Q: Which surface does the binder cover in this complex?

The target, a VOC family protein from Actinomycetota: MTQTATPNPVTWFEIHSADPDRTKAFYGSVFGWTFDDSMPGYSMIDLGDGAPIGGGIAHNDNQYPNDAVFLVQVPDVAAALAAVTEHGGSVVAEQQQTPIGLTFGYAANPDGSVFGVWCPPAE

The starting binder, a nanobody: QVQLVETGGGLVQAGGSLRLSCAASGNISSLLNMGWYRQAPGKQRELVAAILLQRVLYYADSVQGRFTISRDNAKNAVYLQMNSLTPEDTAVYFCNAEGLARLGSGEFYDYWGQGTQVTVSS

Predicted structure:
């Protein structure tokens, strides 16, 4: 049986850490990453323009494990989270929205592995 | 704090082109999302184009194929190339940026320029 749907792509990643300064020092030393620390609690990783995706390092606020998660671009975050639940996963963080209208949320698969979903602003 | 300053607006004939520039006082590589809004007289402000998650390009249907958003980290600037302009593109164009302050707290930082007028004559 052939599926014709286009797979939803991974377009961001996040590292969640109780100690972001130590985490940044580690990845800086091992992989040469640099960081833009304009905001408390969230640092952008400067991977250069040629990297296929970008990412950030976030303080986990004792709400998330120390982990590294991918974020999947979906057409509708609420629908994606509902589908996660329907297929045996769970919602970790309900949909939030940025001022530009980008929506995002976090879920876990049936094994408990956390990932995120996000959607561009609606028309 | 990040300050955004738009330049490049002006008067242009229909079918013409303009390039808007948004210079930032802070490092734009620290910002999650950047974009351009426009507001025509008597209308609500609308998102025209954005660079989401630093890489994913977004365009409103009304400008798809005519407008191109880009950024240049070395010049600390975001651009909007506007081609095939029509009088319906006449508006004040605003640069906007947002950063994430803290995951889980719901805090986002939102920055706006003062706007630049684009007028497309028929």
């Amino acid at each position: 049986m052939t599926q014709t749907a286009t797979p939803n792509p991974v377009t961001w990643f996040e590292i969640h850490s109780a100690d972001p300064d130590r985490t940044k020092a580690f990845y800086g030393s091992v992989f040469g990453w640099t960081f833009d620390d304009s905001m408390p609690g969230y640092s952008m990783i400067d991977l250069g323009d040629g990297a296929p995706i970008g990412g950030g390092i976030a303080h986990n606020d004792n709400q998330y494990p120390n982990d590294a998660v991918f974020l999947v671009q979906v057409p509708d975050v609420a629908a994606a989270l509902a589908a996660v639940t329907e297929h045996g996963g769970s919602v970790v963080a309900e949909q939030q929205q940025t001022p530009i209208g980008l929506t995002f949320g976090y879920a876990a698969n049936p094994d408990g592995s956390v990932f995120g979903v996000w959607c561009p602003p609606a028309e | 704090q990040v300050q955004l300053v738009e330049t490049g607006g002006g008067l242009v004939q229909a079918g013409g082109s303009l390039r808007l520039s948004c210079a930032a006082s802070g490092n734009i590589s620290s910002l999650l999302n950047m974009g351009w809004y426009r507001q025509a007289p008597g209308k609500q402000r609308e998102l025209v184009a954005a660079i989401l998650l630093q890489r994913v390009l977004y365009y409103a249907d009304s400008v798809q194929g005519r407008f191109t958003i880009s950024r240049d980290n070395a010049k600390n600037a975001v651009y909007l190339q506007m081609n095939s302009l029509t009088p319906e593109d006449t508006a004040v164009y605003f640069c906007n940026a947002e950063g994430l302050a803290r995951l889980g707290s719901g805090e986002f930082y939102d920055y706006w320029g003062q706007g630049t007028q684009v007028t497309v004559s028929s």

A: It covers a stretch of strands and their adjoining loops, where aromatic and aliphatic side chains mix with polar and acidic ones. All structures and binding outcomes here come from computation rather than measurement. Numbering is sequential along each chain, not an antibody scheme. Each round changes the parent, the best design so far.

Q: What happens when Gly104 goes to Ala and Phe108 to Leu, both in CDR3?

A: The pair is predicted to be neutral. Ala104 settles against the target's Asp61 and Gln63, while Leu108 keeps target Thr98 and Pro99 but loses Phe104. A gain may offset a loss, or both may matter little. The parent stays.

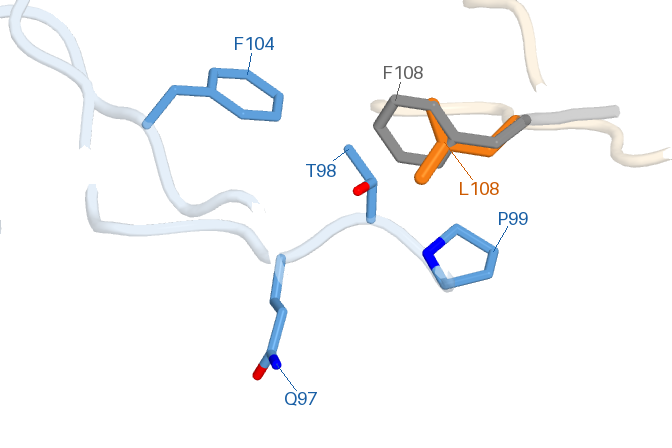
Phe108 to Leu beside target Thr98, Pro99 and Phe104, with the old side chain gray, the new one orange and target residues blue. These views use one predicted model apiece and draw its polar contacts as dashes; the text counts only contacts that most of the models share.

Q: What about Leu32 to Asn in CDR1, with Val56 to Thr in CDR2?

A: This design is predicted to bind more tightly. Position 32 trades target Trp12 for Tyr42 and keeps Met44; position 56 leaves target Thr11 but stays on Trp118. The binder's Leu31 also picks up target Met39. Small polar side chains may suit these spots, though neither swap can be credited alone. Both carry forward.

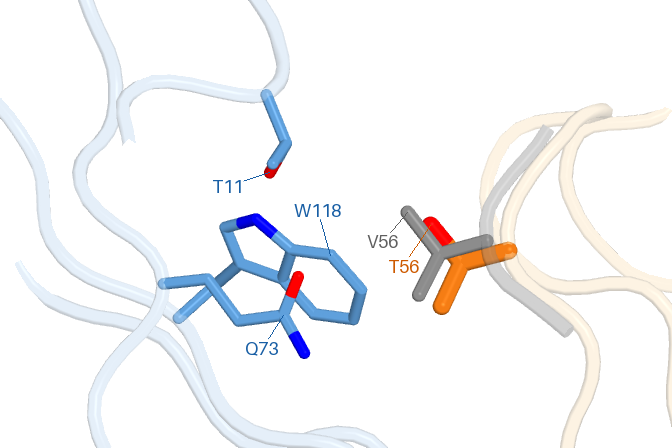
Val56 to Thr near target Thr11, Gln73 and Trp118.

Q: And Leu53 to Gly in CDR2?

A: The predicted effect is strongly negative, and no reliable binding arrangement emerges. Leu53 nestles among the target's Trp12, Leu102 and Trp118. Glycine has no side chain, so it probably leaves this hydrophobic pocket empty. The parent stands.

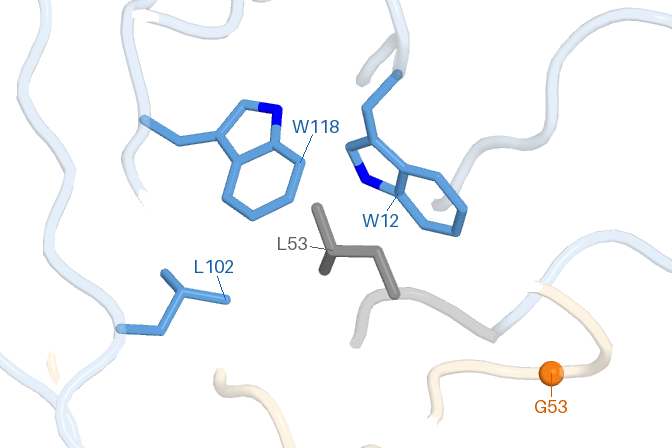
Leu53 to Gly, overlaid on the parent's pose, with target Trp12, Leu102 and Trp118.

Q: How do Leu103 to Arg and Asp110 to Asn fare in CDR3?

A: Together they are predicted to boost binding. Like leucine, Arg103 lies against target His16, Tyr64 and Tyr106 and makes a backbone hydrogen bond with His59. It gives up Asn60 but adds a hydrogen bond to His16. Position 110 stays on target Pro99. Arginine's long stem and polar tip plausibly suit this aromatic patch, but removing the aspartate's charge could also help. This becomes the parent.

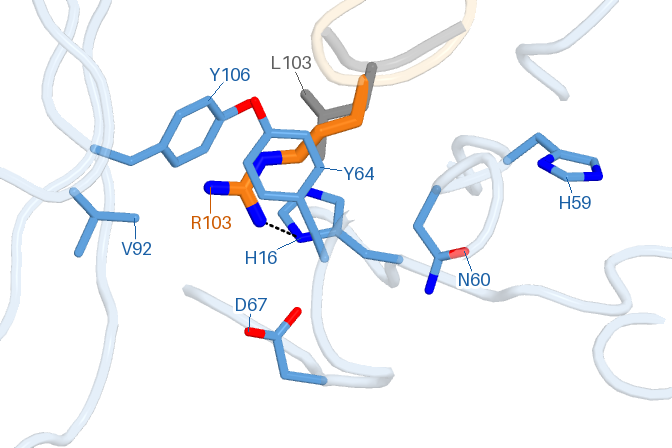
Leu103 to Arg among target His16, His59, Tyr64 and Tyr106.

Q: What does Ala101 to Ile do in CDR3?

A: It is expected to give a much weaker binder. Both side chains merely graze target Pro40, Gly41 and Tyr42, but the binder's Arg103 now loses its backbone bond with target His59. The extra bulk may displace the loop. The swap is dropped.

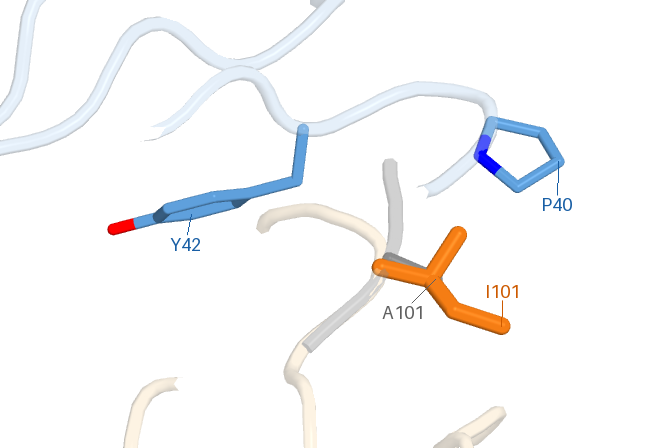
Ala101 to Ile beside target Pro40 and Tyr42.

Q: Suppose Thr56 goes to Phe and Arg103 to Leu?

A: That combination is predicted to be deleterious. Phe56 reaches target Thr11 and Trp12 as well as Trp118, while the binder's Leu52 loses Trp118, hinting at crowding in CDR2. Leu103 keeps the aromatic contacts but cannot hydrogen-bond to target His16. Either swap could be responsible, and neither is kept.

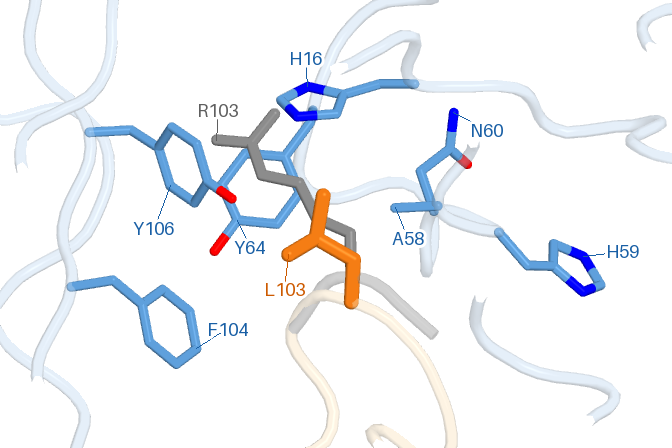
Arg103 to Leu near target His16, Ala58, Tyr64 and Tyr106.

Q: What about Gly104 to Tyr?

A: The variant is predicted to bind more weakly. Glycine only brushes target Tyr64, whereas tyrosine rests on Tyr64, Ala93 and Tyr106 and adds hydrogen bonds involving backbone with Asp61 and Gln96. Elsewhere, the binder's Asn32, Arg55 and Arg102 each lose a contact, so fitting the ring may shift the whole nanobody. Glycine stays.

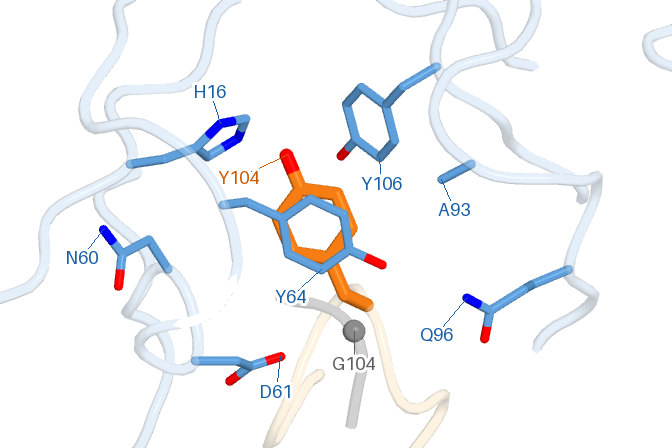
Gly104 to Tyr amid target Asp61, Tyr64, Gln96 and Tyr106.

Q: And Asn32 to Gln?

A: This is predicted to diminish binding. The longer amide keeps target Met44 and reaches Tyr42, while the binder's Leu100 loses Tyr42 and its framework Tyr37 loses target Ile100. Glutamine may be intruding on a neighbor's space. Asparagine is retained.

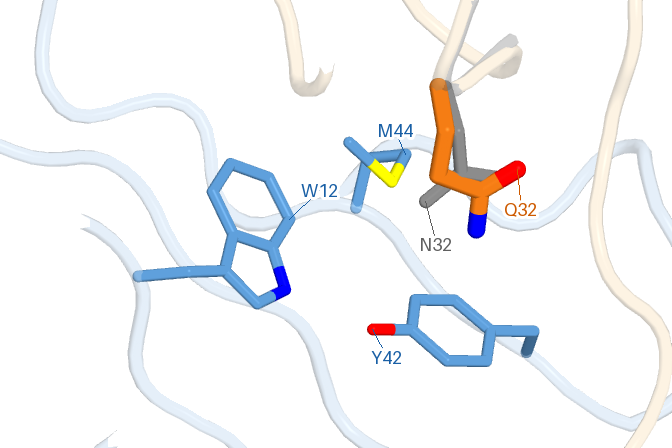
Asn32 to Gln beside target Trp12, Tyr42 and Met44.

Q: How about Leu31 to Gly in CDR1, with Glu98 to Lys in CDR3?

A: The pair is predicted to be highly deleterious, leaving the binder's placement uncertain. In the parent, Leu31 covers target Met39, and Glu98 hydrogen-bonds to target Thr98 and the backbone of Ile100. Glycine offers no such cover, and lysine's side chain cannot accept hydrogen bonds. Either loss might be enough, and both swaps are discarded.

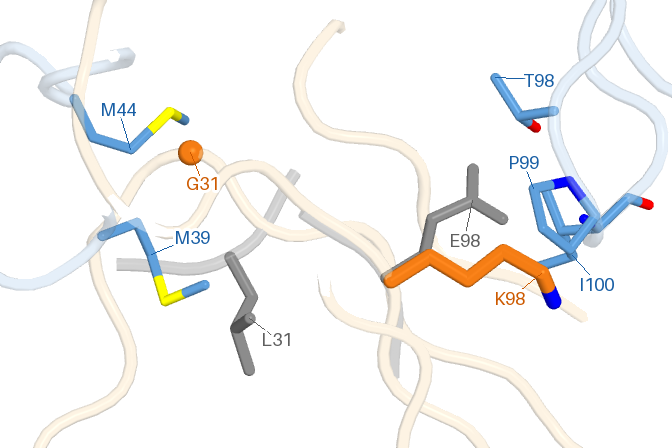
Leu31 to Gly and Glu98 to Lys, overlaid on the parent's pose, with target Met39, Thr98 and Ile100.

Q: What does Leu53 to Lys give?

A: A far weaker binder is expected, with no dependable model of the complex. Lysine would bring a charge into leucine's pocket between target Trp12, Leu102 and Trp118, and burying it is probably costly. The parent is unchanged.

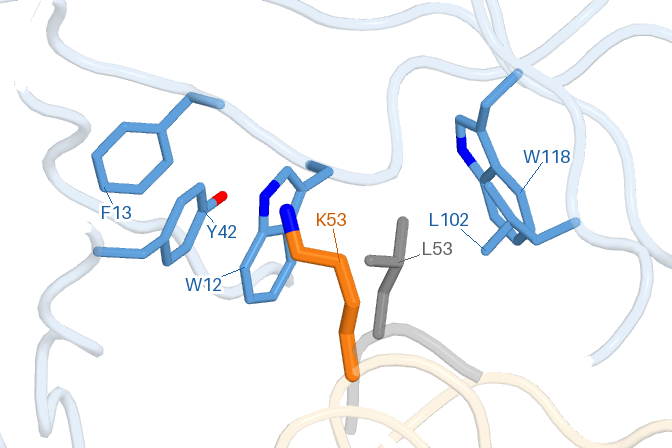
Leu53 to Lys, overlaid on the parent's pose, among target Trp12, Leu102 and Trp118.

Q: And Leu53 to Tyr?

A: It is predicted to diminish binding sharply, again without a trustworthy placement. A rigid ring with a hydroxyl may not fit between the target's two tryptophans. Taken with glycine and lysine, this suggests the pocket selects for both size and nonpolar character. Leucine stays.

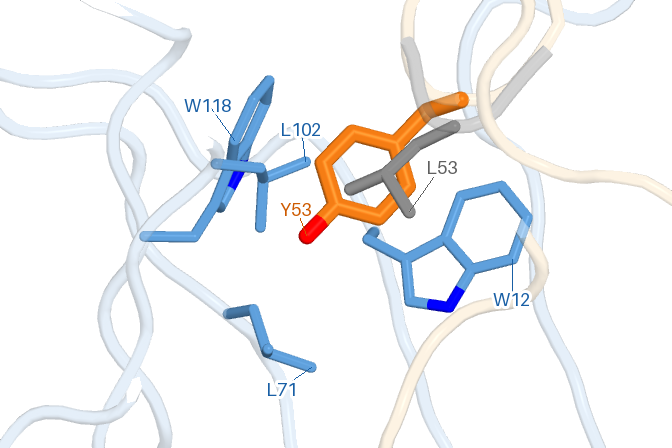
Leu53 to Tyr with target Trp12, Leu71, Leu102 and Trp118.

Q: What follows from Ala101 to Pro and Arg102 to Ser in CDR3?

A: The predicted effect is large and negative. Arg102 lies against target Gly41 and His59 and forms a salt bridge with target Asp61; short, uncharged serine loses the bridge and only skims the surface. Pro101 makes little contact and may constrain the loop. The two effects cannot be separated, and neither swap carries forward.

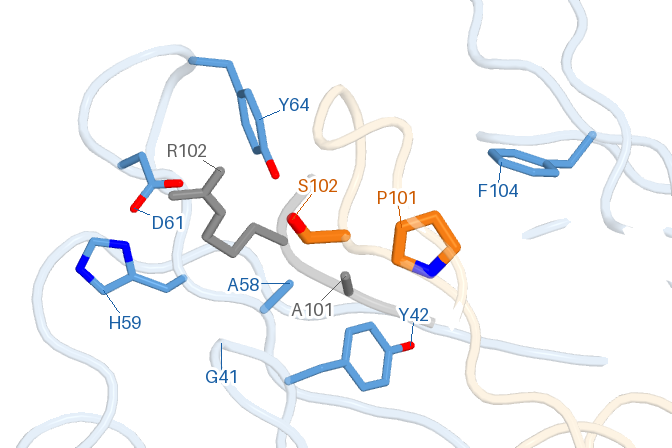
Ala101 to Pro and Arg102 to Ser near target Tyr42, His59 and Asp61.

Q: What about Arg103 to Ile?

A: This design is predicted to bind far more weakly. Isoleucine still touches target His16 and Tyr64, but loses Tyr106, the hydrogen bond to His16 and the backbone bond with His59. Leucine keeps Tyr106 and that backbone bond in earlier rounds, so branching next to the backbone may be the added problem. Arginine stays.

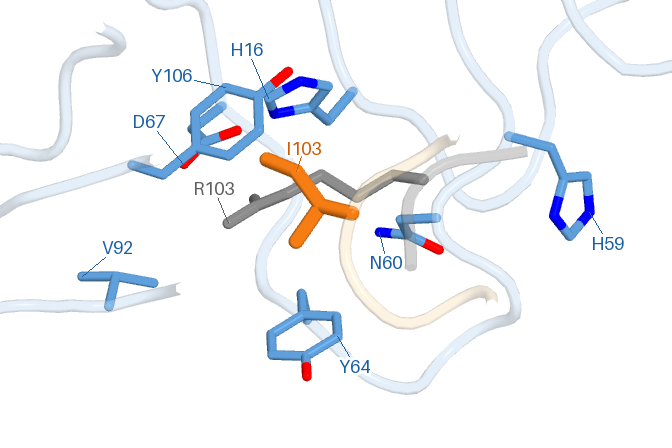
Arg103 to Ile among target His16, His59, Tyr64 and Tyr106.

Q: And Arg55 to Tyr in CDR2, with Asn110 to Arg?

A: These are predicted to be severely deleterious, and the complex cannot be modelled with confidence. The parent's Arg55 hydrogen-bonds to the backbone of target Gly48 and Ala51 and leans on Ile53, while Asn110 rests on target Pro99. Tyrosine is unlikely to reproduce arginine's hold on that loop, though Arg110 could share the blame. Both are dropped.

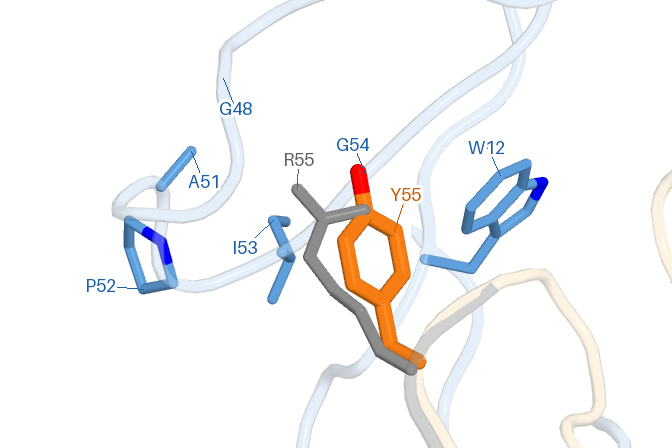
Arg55 to Tyr, overlaid on the parent's pose, beside target Gly48, Ala51 and Ile53.

Q: What does Leu31 to Tyr do?

A: It is predicted to be beneficial. Tyrosine sits on target Met39 as leucine does. The binder's Ser30 takes over from Ser29 in bonding to target Asp36, and its Gln54 gains target Trp12, while Leu52 and Tyr109 each lose a contact. Aromatic rings often pair well with methionine, though these contacts do not settle the cause. The swap is kept.

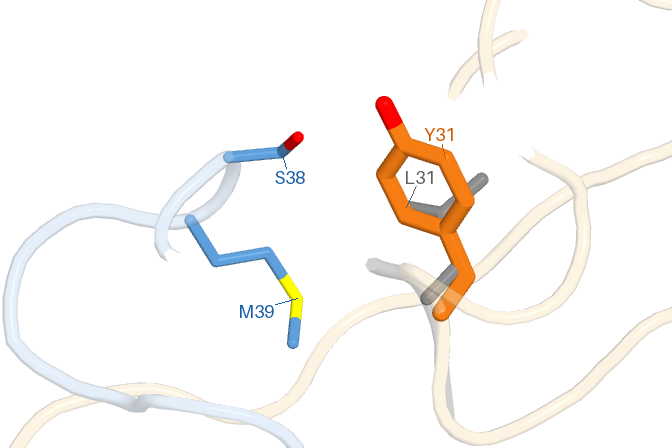
Leu31 to Tyr beside target Ser38 and Met39.

Q: Which design is best overall?

A: The one carrying Tyr31, Asn32, Thr56, Arg103 and Asn110. It is predicted to bind far more tightly than the starting nanobody, with a confidently modelled interface.

Its sequence: QVQLVETGGGLVQAGGSLRLSCAASGNISSYNNMGWYRQAPGKQRELVAAILLQRTLYYADSVQGRFTISRDNAKNAVYLQMNSLTPEDTAVYFCNAEGLARRGSGEFYNYWGQGTQVTVSS

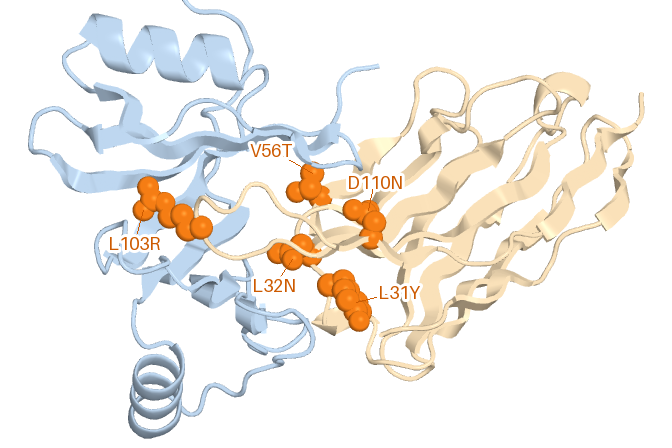
The whole final complex, with the target pale blue, the binder pale orange and side chains that differ from the start as orange spheres.

Q: What does this target want from a binder?

A: The predictions favor leucine at binder position 53, filling the pocket of target Trp12, Leu102 and Trp118. They favor arginine at 103, lying along target Tyr64 and Tyr106 and bonding to His16, and tyrosine at 31 over target Met39. Small residues suit 101 and 104, and asparagine does better than glutamine at 32. Thr56, which in the best design hydrogen-bonds to target Gln73, and Asn110 are favored only as parts of paired swaps.

Three charged binder residues also look worth keeping, though each is changed only alongside another: Arg55 for the target backbone at Gly48 and Ala51, Glu98 for target Thr98 and Ile100, and Arg102 for target Asp61.

The predictions disfavor glycine, lysine or tyrosine at 53, isoleucine at 101 or 103, and tyrosine at 104. Added contacts are a poor guide when they come at the expense of existing ones.